User: My target is a BlaI/MecI/CopY family transcriptional regulator from a Saprospirales bacterium: MNQRLTSVEEEIMHHIWDMKECTVREIINKMGDPDTPHSTVSSVVRILEKKGFVDHKAYGRTHLYFPVIERDYYLLDYLENLEEDFFKGSTRELVSFLIREEKLSMDDLREIMNLINKSDEK

My starting nanobody, numbered sequentially like the target: QVQLQESGGGLVQPGGSLRLSCAASGSIFSFLAMGWYRQTPGNQRELVATILGNDRIVYADSLKGRFTISRENAENTVYLQMNSLKPEDTAIYYCKYTPRGRFGQAEQYWGQGTQVTVSS

Structure prediction before any mutation:
Amino acid sequence: MNQRLTSVEEEIMHHIWDMKECTVREIINKMGDPDTPHSTVSSVVRILEKKGFVDHKAYGRTHLYFPVIERDYYLLDYLENLEEDFFKGSTRELVSFLIREEKLSMDDLREIMNLINKSDEK
Amino acid sequence: QVQLQESGGGLVQPGGSLRLSCAASGSIFSFLAMGWYRQTPGNQRELVATILGNDRIVYADSLKGRFTISRENAENTVYLQMNSLKPEDTAIYYCKYTPRGRFGQAEQYWGQGTQVTVSS
Repeated sequence: MNQRLTSVEEEIMHHIWDMKECTVREIINKMGDPDTPHSTVSSVVRILEKKGFVDHKAYGRTHLYFPVIERDYYLLDYLENLEEDFFKGSTRELVSFLIREEKLSMDDLREIMNLINKSDEK
Repeated sequence: QVQLQESGGGLVQPGGSLRLSCAASGSIFSFLAMGWYRQTPGNQRELVATILGNDRIVYADSLKGRFTISRENAENTVYLQMNSLKPEDTAIYYCKYTPRGRFGQAEQYWGQGTQVTVSS
């Protein structure tokens, strides 16, 4: 079973996360392609509900959708799977890879360490 | 495996109060959502109130102010305080629990339901 969101599902989830509560019409208004059919957005939102990403409450004759799975939880779960599949379940290995591939510099690391140390000093 | 224990339903007169509780058993400390839905014959279950994993609370707008959802720290238990009960609140009330689990494979658990009857 597909456990990752498709490109369209992710776009819609970002709008739902940003709005916190929304109707399908409000999602359509946020879509990159404003001509996206209502039925397409409705169908994807129902898929997201079936997958447990969103739930709804009654709002007149329609539904207000809200996220059940938060953005940070989705991201963290995705990263954990990536670490498990490619980095032996090790965050250290992931960070080492980013350094070796020049995606995270030693200056970046120093800045991160400074931020961590300042947080701890409070 | 998660087991849900619901309690607090029953018969009450209009204007009365009831407090429902739902405890999730097992090694479950956190959740993505835990809350209450209700169902009348011939209708779909509707949201009453839910607490999300980030402590955000969502209420059905028509019930706002009369019903309050809360959680008990450290016990994986949610409560629904129902005040100023009306005959139209008569329904089977279901606890729904969505644990933190494997992404995309987390199952939603429903309690067996508790009857709330508001009648003279």

How does it sit?

Reply: CDR2 and framework Leu47 cover target Lys57 and Phe66, while CDR1 and CDR3 reach target Tyr73. Salt bridges join binder Arg56, Asp61 and Lys96 to target Glu21, Lys57 and Asp55, respectively. All structures and outcomes here are model predictions, untested by experiment.

User: The first round changes the binder with Ala33→Lys, Thr50→Ser, Leu52→Ile and Tyr59→Lys. What happens?

Reply: Ala33 grazes target Val68, Thr50 and Leu52 rest on Phe66, and Tyr59's backbone hydrogen-bonds to Lys57. The combination is predicted to be severely damaging, with no reliable placement on the target. Burying a charge or disturbing the Phe66 packing could be responsible. The starting design remains the template for further changes.

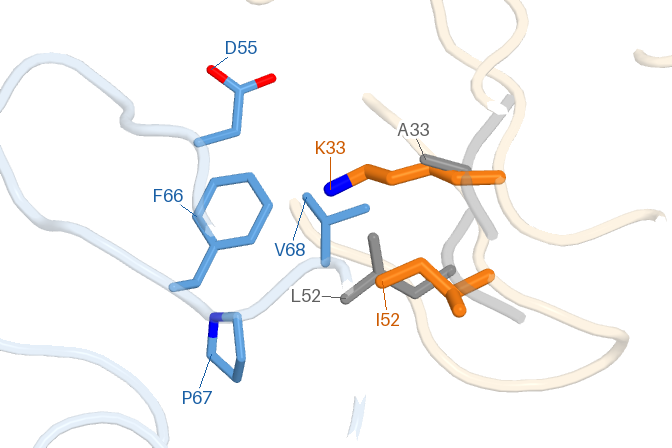
Ala33→Lys and Leu52→Ile, overlaid on the earlier pose near target Asp55, Phe66 and Val68, with old side chains gray, new ones orange and target residues blue. Here and below, any dashes link polar atoms that lie close in one sampled model; the text counts only contacts that most of the models share.

User: What about Leu32→Tyr with Phe103→Ser?

Reply: Leu32 in CDR1 touches target Ile69 and Tyr73; Phe103 in CDR3 touches Tyr74 and Asp77. This pair is predicted to bind better and becomes the template. Tyr32 adds target Val68, and Ser103's backbone hydrogen-bonds to Asp77. Binder Ala106 meets target Gly52, although Gly101 loses its bond to Tyr73. Broader aromatic packing and a resettled loop may both contribute.

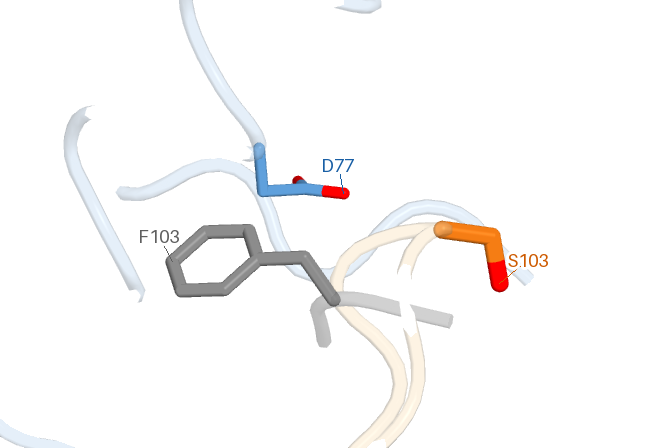
Phe103→Ser beside target Asp77, with the old binder overlaid on the new pose.

User: And Tyr32→Glu with Leu52→Asn?

Reply: Tyr32 covers target Val68, Ile69 and Tyr73, and Leu52 contacts Phe66. The calculation strongly disfavors the pair and finds no dependable pose. Both changes put polar groups against largely hydrophobic surface, probably shedding water without compensation.

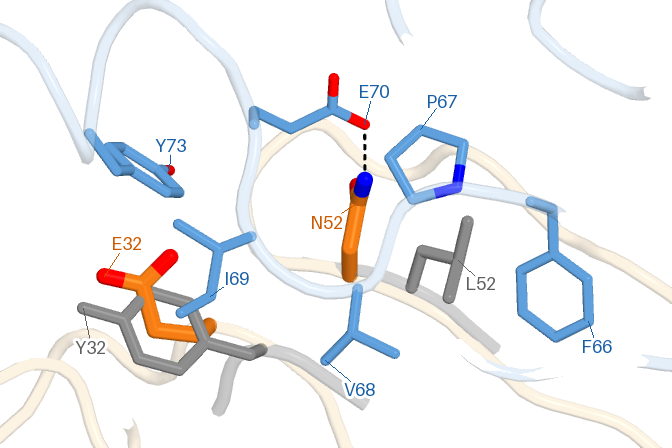
Tyr32→Glu and Leu52→Asn near target Phe66, Val68, Ile69 and Tyr73.

User: How do Tyr32→Trp, Val58→Leu, Tyr59→Val and Gly104→Val fare?

Reply: Tyr32 lies on that same patch, and Val58 touches target Lys57 and Phe66. The backbones of Tyr59 and Gly104 bond to target Lys57 and Asp77, respectively. The result is a predicted loss. Val104 reaches target Gln3, Phe53, Tyr74 and Asp77, but both backbone bonds disappear, Trp32 loses Val68 and Leu58 loses Lys57. Binder Lys64 also approaches target Lys57, so repulsion may compound the lost contacts.

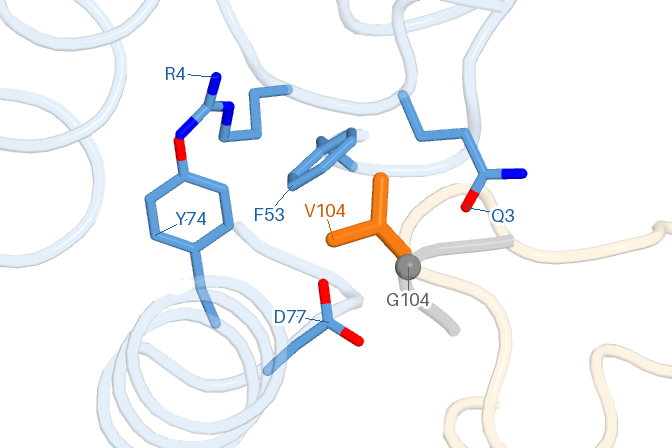
Gly104→Val among target Gln3, Phe53, Tyr74 and Asp77.

User: What about Ser103→Gly and Gly104→Phe?

Reply: Both old residues bond to target Asp77 through their backbones. Predicted binding is essentially unchanged, so the template stays. Phe104 spreads over target Gln3, Arg4, Tyr74, Asp77, Tyr78 and Asn81, while Gly103 only brushes Asp77. The added packing may merely offset the lost hydrogen bonds.

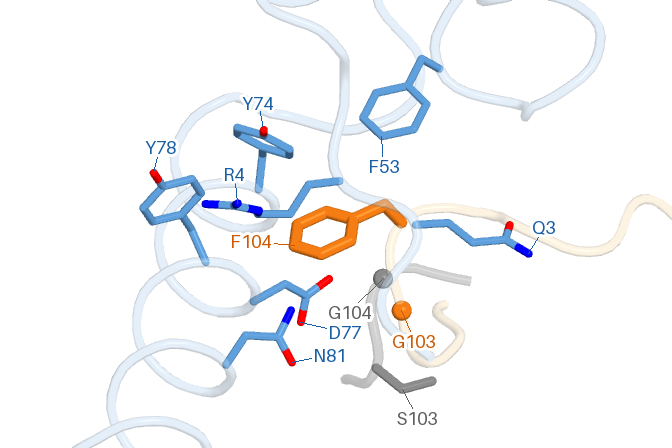
Ser103→Gly and Gly104→Phe near target Arg4, Tyr74, Asp77 and Tyr78.

User: Suppose the changes are Val58→Ile and Pro99→Val.

Reply: Val58 in CDR2 sits against target Lys57 and Phe66; Pro99 in CDR3 has no lasting contact. The pair is computed to be favorable and carries forward. Ile58 keeps both partners, and Val99 stays off the target. Fuller packing or a freer loop could help, but the contacts do not explain the gain.

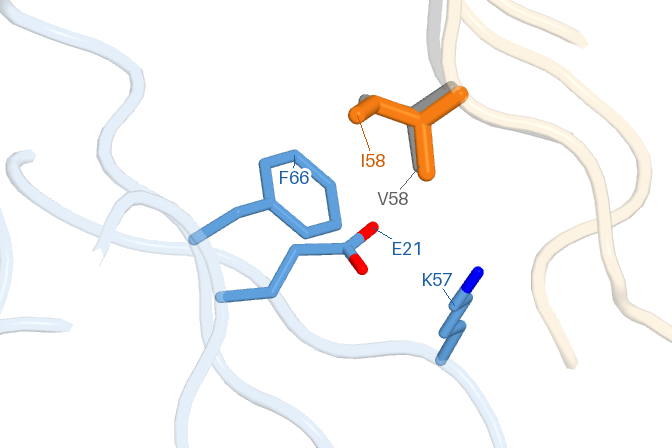
Val58→Ile beside target Lys57 and Phe66.

User: Next come Ser30→Ile, Gly53→Ser, Gly101→Leu and Ala106→Leu.

Reply: Ser30 and Gly101 lack stable contacts, Gly53 skims target Tyr73, and Ala106 touches Gly52. The set is predicted to be advantageous and becomes the template. Ile30 and Ser53 press against target Tyr73, Leu106 covers Phe53 and Ile69, and Leu101 remains unengaged. Binder Gln108 now touches target Gly52 and bonds to the Lys50 backbone. Greater hydrophobic burial is a plausible cause, though no change is isolated.

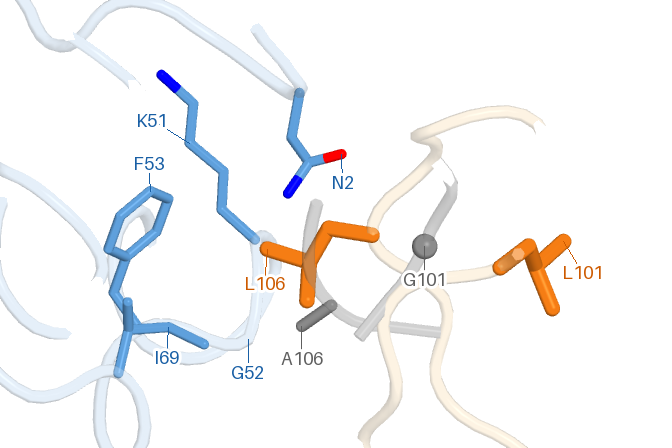
Ala106→Leu and Gly101→Leu, with target Gly52, Phe53 and Ile69.

User: What do Tyr59→Trp and Leu106→Ile do?

Reply: Tyr59 bonds to target Lys57 through its backbone, and Leu106 contacts Phe53 and Ile69. They are predicted to be tolerated without improving on the template, which stays. Trp59 keeps the bond, and Ile106 keeps both partners while adding target Gln3. Binder Thr98 and Gln108 gain contacts with target Gly52 and Glu49, respectively. Similar chemistry apparently does a similar job.

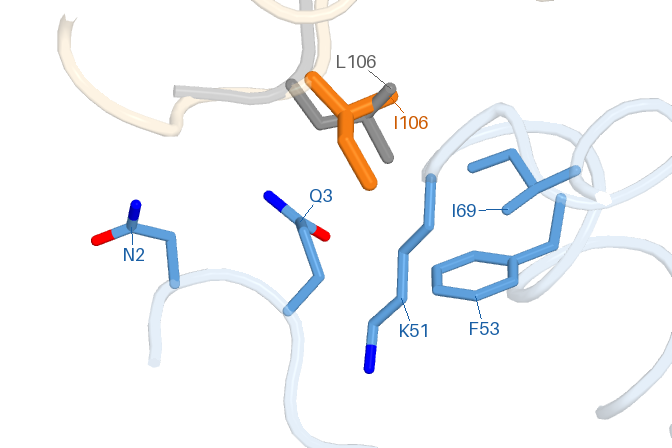
Leu106→Ile near target Gln3, Phe53 and Ile69.

User: And Ile58→Leu with Thr98→Ser?

Reply: Ile58 meets target Lys57 and Phe66, while Thr98 in CDR3 leans on Val68. This variant is predicted to bind worse. Leu58 again loses Lys57, suggesting that branching close to the backbone fits better here. Ser98, a methyl group smaller, hardly reaches Val68. Binder Tyr32 picks up that contact, but Leu106 leaves target Phe53 and Gln108 leaves Lys50 and Gly52.

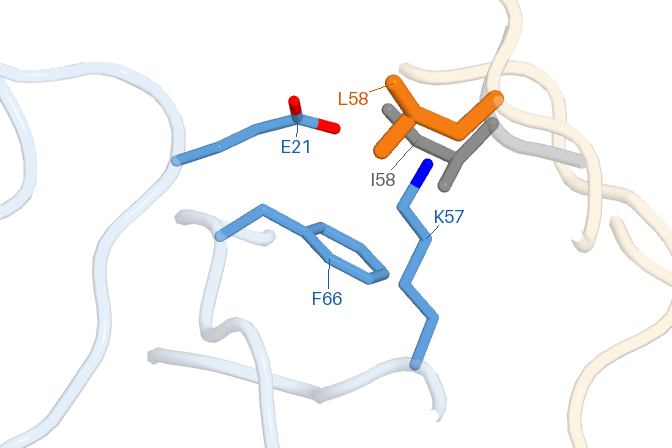
Ile58→Leu beside target Lys57 and Phe66.

User: What happens with Gly104→Gln and Leu106→Ser?

Reply: Gly104 has no persistent contact in this template, whereas Leu106 covers target Phe53 and Ile69. The pair is computed to be unfavorable. Gln104 hydrogen-bonds to target Asn81, but Ser106 loses Phe53 and only grazes Ile69 and nearby residues. That bond and a few new contacts elsewhere probably cannot replace the hydrophobic packing.

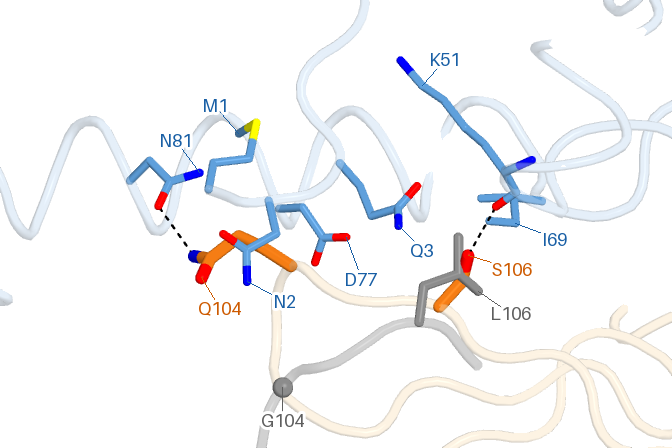
Gly104→Gln and Leu106→Ser near target Ile69, Asp77 and Asn81.

User: How about Ala33→Leu and Gly104→Thr?

Reply: Ala33 just reaches target Val68, and Gly104 is unengaged. The calculation disfavors this variant. Leu33 packs against Val68 and binder Tyr37 against target Asp55, but Thr50 comes off target Phe66, and Thr104 finds no partner. Leucine may crowd the interface, or threonine may constrain the loop.

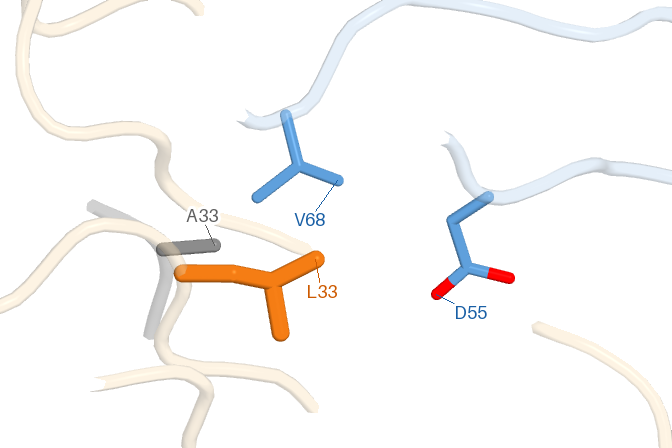
Ala33→Leu near target Asp55 and Val68.

User: What about Lys96→Leu and Arg100→Leu?

Reply: In this template Lys96 is only marginally in touch with target Asp55, while Arg100 forms a salt bridge with Asp77. Together they give a predicted loss. Leu96 contacts nothing consistently, Leu100 and binder Gly104 engage target Met1, and Gln108 loses its bond to Lys50. Removing positive charges that face target aspartates is the likely cost.

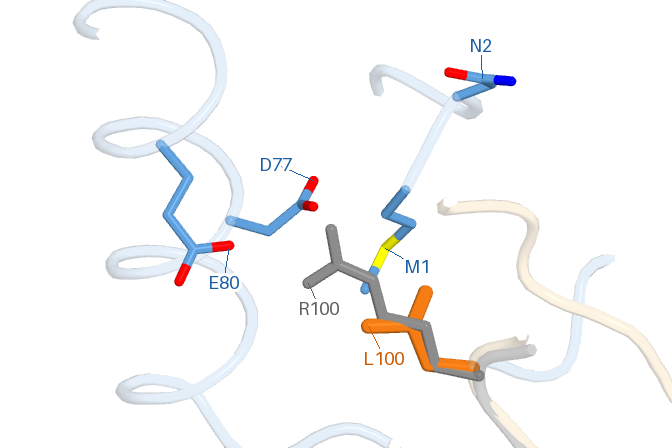
Arg100→Leu near target Met1 and Asp77.

User: Consider Ile30→Thr, Phe31→Ile, Ile57→Lys and Gln105→Asn.

Reply: Of these binder residues, only Ile30 has a steady partner, target Tyr73. The computed effect is neutral, and the template is kept. Thr30 loses that contact, Asn105 brushes target Asn2, and the others stay clear. Ile30's packing therefore looks dispensable.

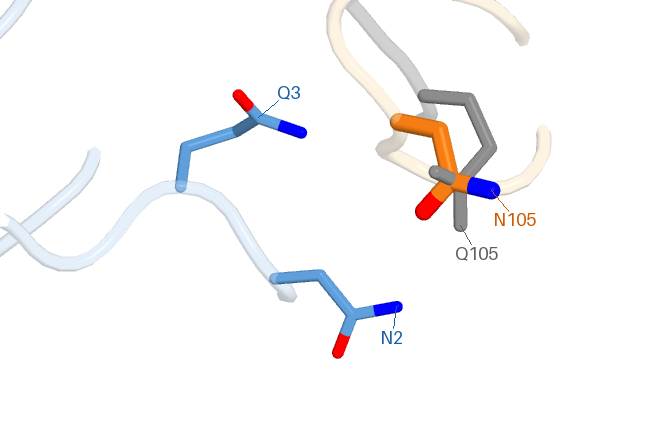
Gln105→Asn beside target Asn2 and Gln3.

User: And Ile30→Ser, Phe31→Tyr, Ile58→Val and Gln105→Arg?

Reply: Ile30 touches target Tyr73, Ile58 touches Lys57 and Phe66, and the other two have no regular partners. The calculation sees little difference, so the template stands. Ser30 and Tyr31 are unengaged, Arg105 skims target Met1 and Asn2, and Val58 retains both contacts. Binder Leu52 gains target Val68 while Leu106 loses Phe53. Valine seems adequate at 58, cautioning against crediting isoleucine alone for the earlier gain.

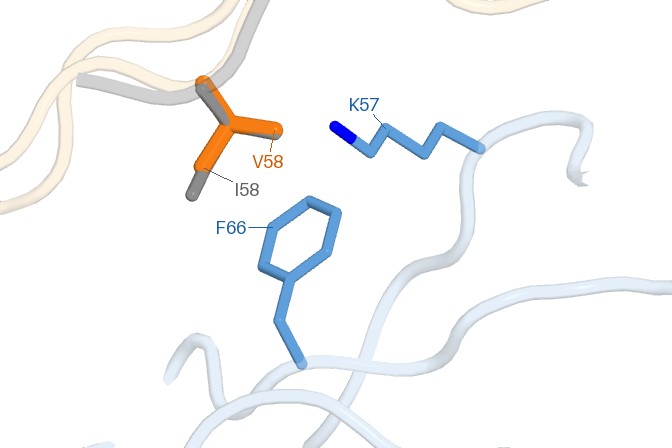
Ile58→Val against target Lys57 and Phe66.

User: What do Tyr32→Trp and Asn54→His give?

Reply: Tyr32 rests on target Ile69 and Tyr73, while Asn54 in CDR2 packs against and hydrogen-bonds to Glu70. The pair is predicted to bind worse. Trp32 keeps both partners, and His54 keeps the bond but shifts its packing to Tyr73. Binder Ser53 gains a bond to target Glu70, while Arg56 loses packing on Lys20. The larger rings may shift the fit, though the contacts offer no clear explanation.

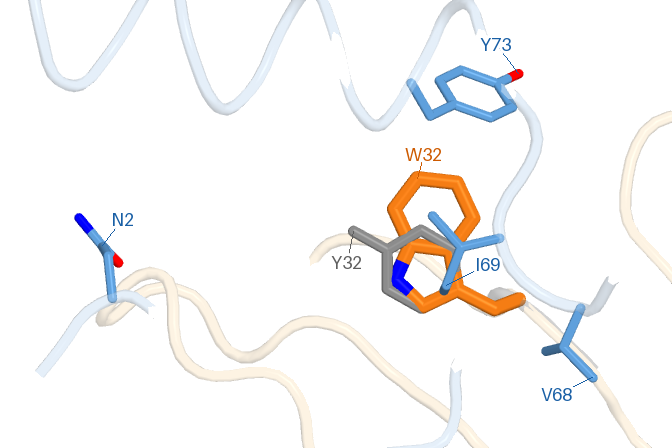
Tyr32→Trp near target Val68, Ile69 and Tyr73.

User: Which design comes out best, and what does this target want?

Reply: The best is the template from round seven: QVQLQESGGGLVQPGGSLRLSCAASGSIFIFYAMGWYRQTPGNQRELVATILSNDRIIYADSLKGRFTISRENAENTVYLQMNSLKPEDTAIYYCKYTVRLRSGQLEQYWGQGTQVTVSS

It carries Ser30→Ile, Leu32→Tyr, Gly53→Ser, Val58→Ile, Pro99→Val, Gly101→Leu, Phe103→Ser and Ala106→Leu. It is predicted to bind far better than the start, with moderate confidence in the modelled interface.

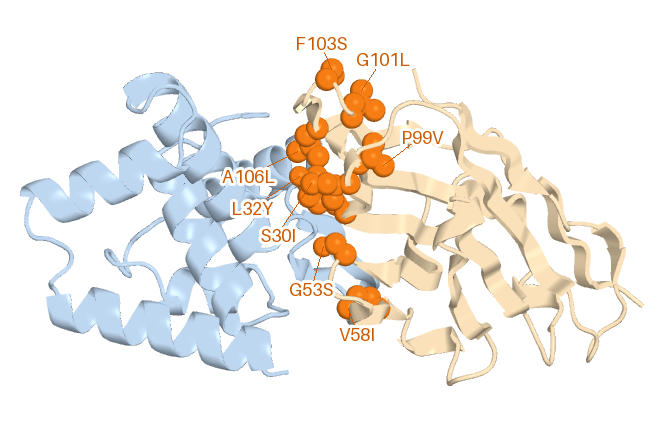
The final complex, with the target pale blue, the binder pale orange and side chains differing from the start as orange spheres.

Reply: Although every change was judged in combination, the predictions favor well-fitted hydrophobic packing. Binder Leu47, Thr50, Leu52 and isoleucine or valine at 58 surround target Phe66. Tyrosine at 32 suits target Ile69 and Tyr73, leucine or isoleucine at 106 suits Phe53 and Ile69, and threonine at 98 suits Val68.

The favored designs also keep polar partners: binder Arg100 with target Asp77, Arg56 with Glu21, Asp61 with Lys57, Asn54 with Glu70, and Tyr37 with Asp55. Binder positions 30, 31, 57 and 105 appear permissive.

The predictions argue against tryptophan or glutamate at 32, bulk at 33, leucine at 58, serine at 106, replacing Leu52, and removing the positive charges at 96 and 100 together.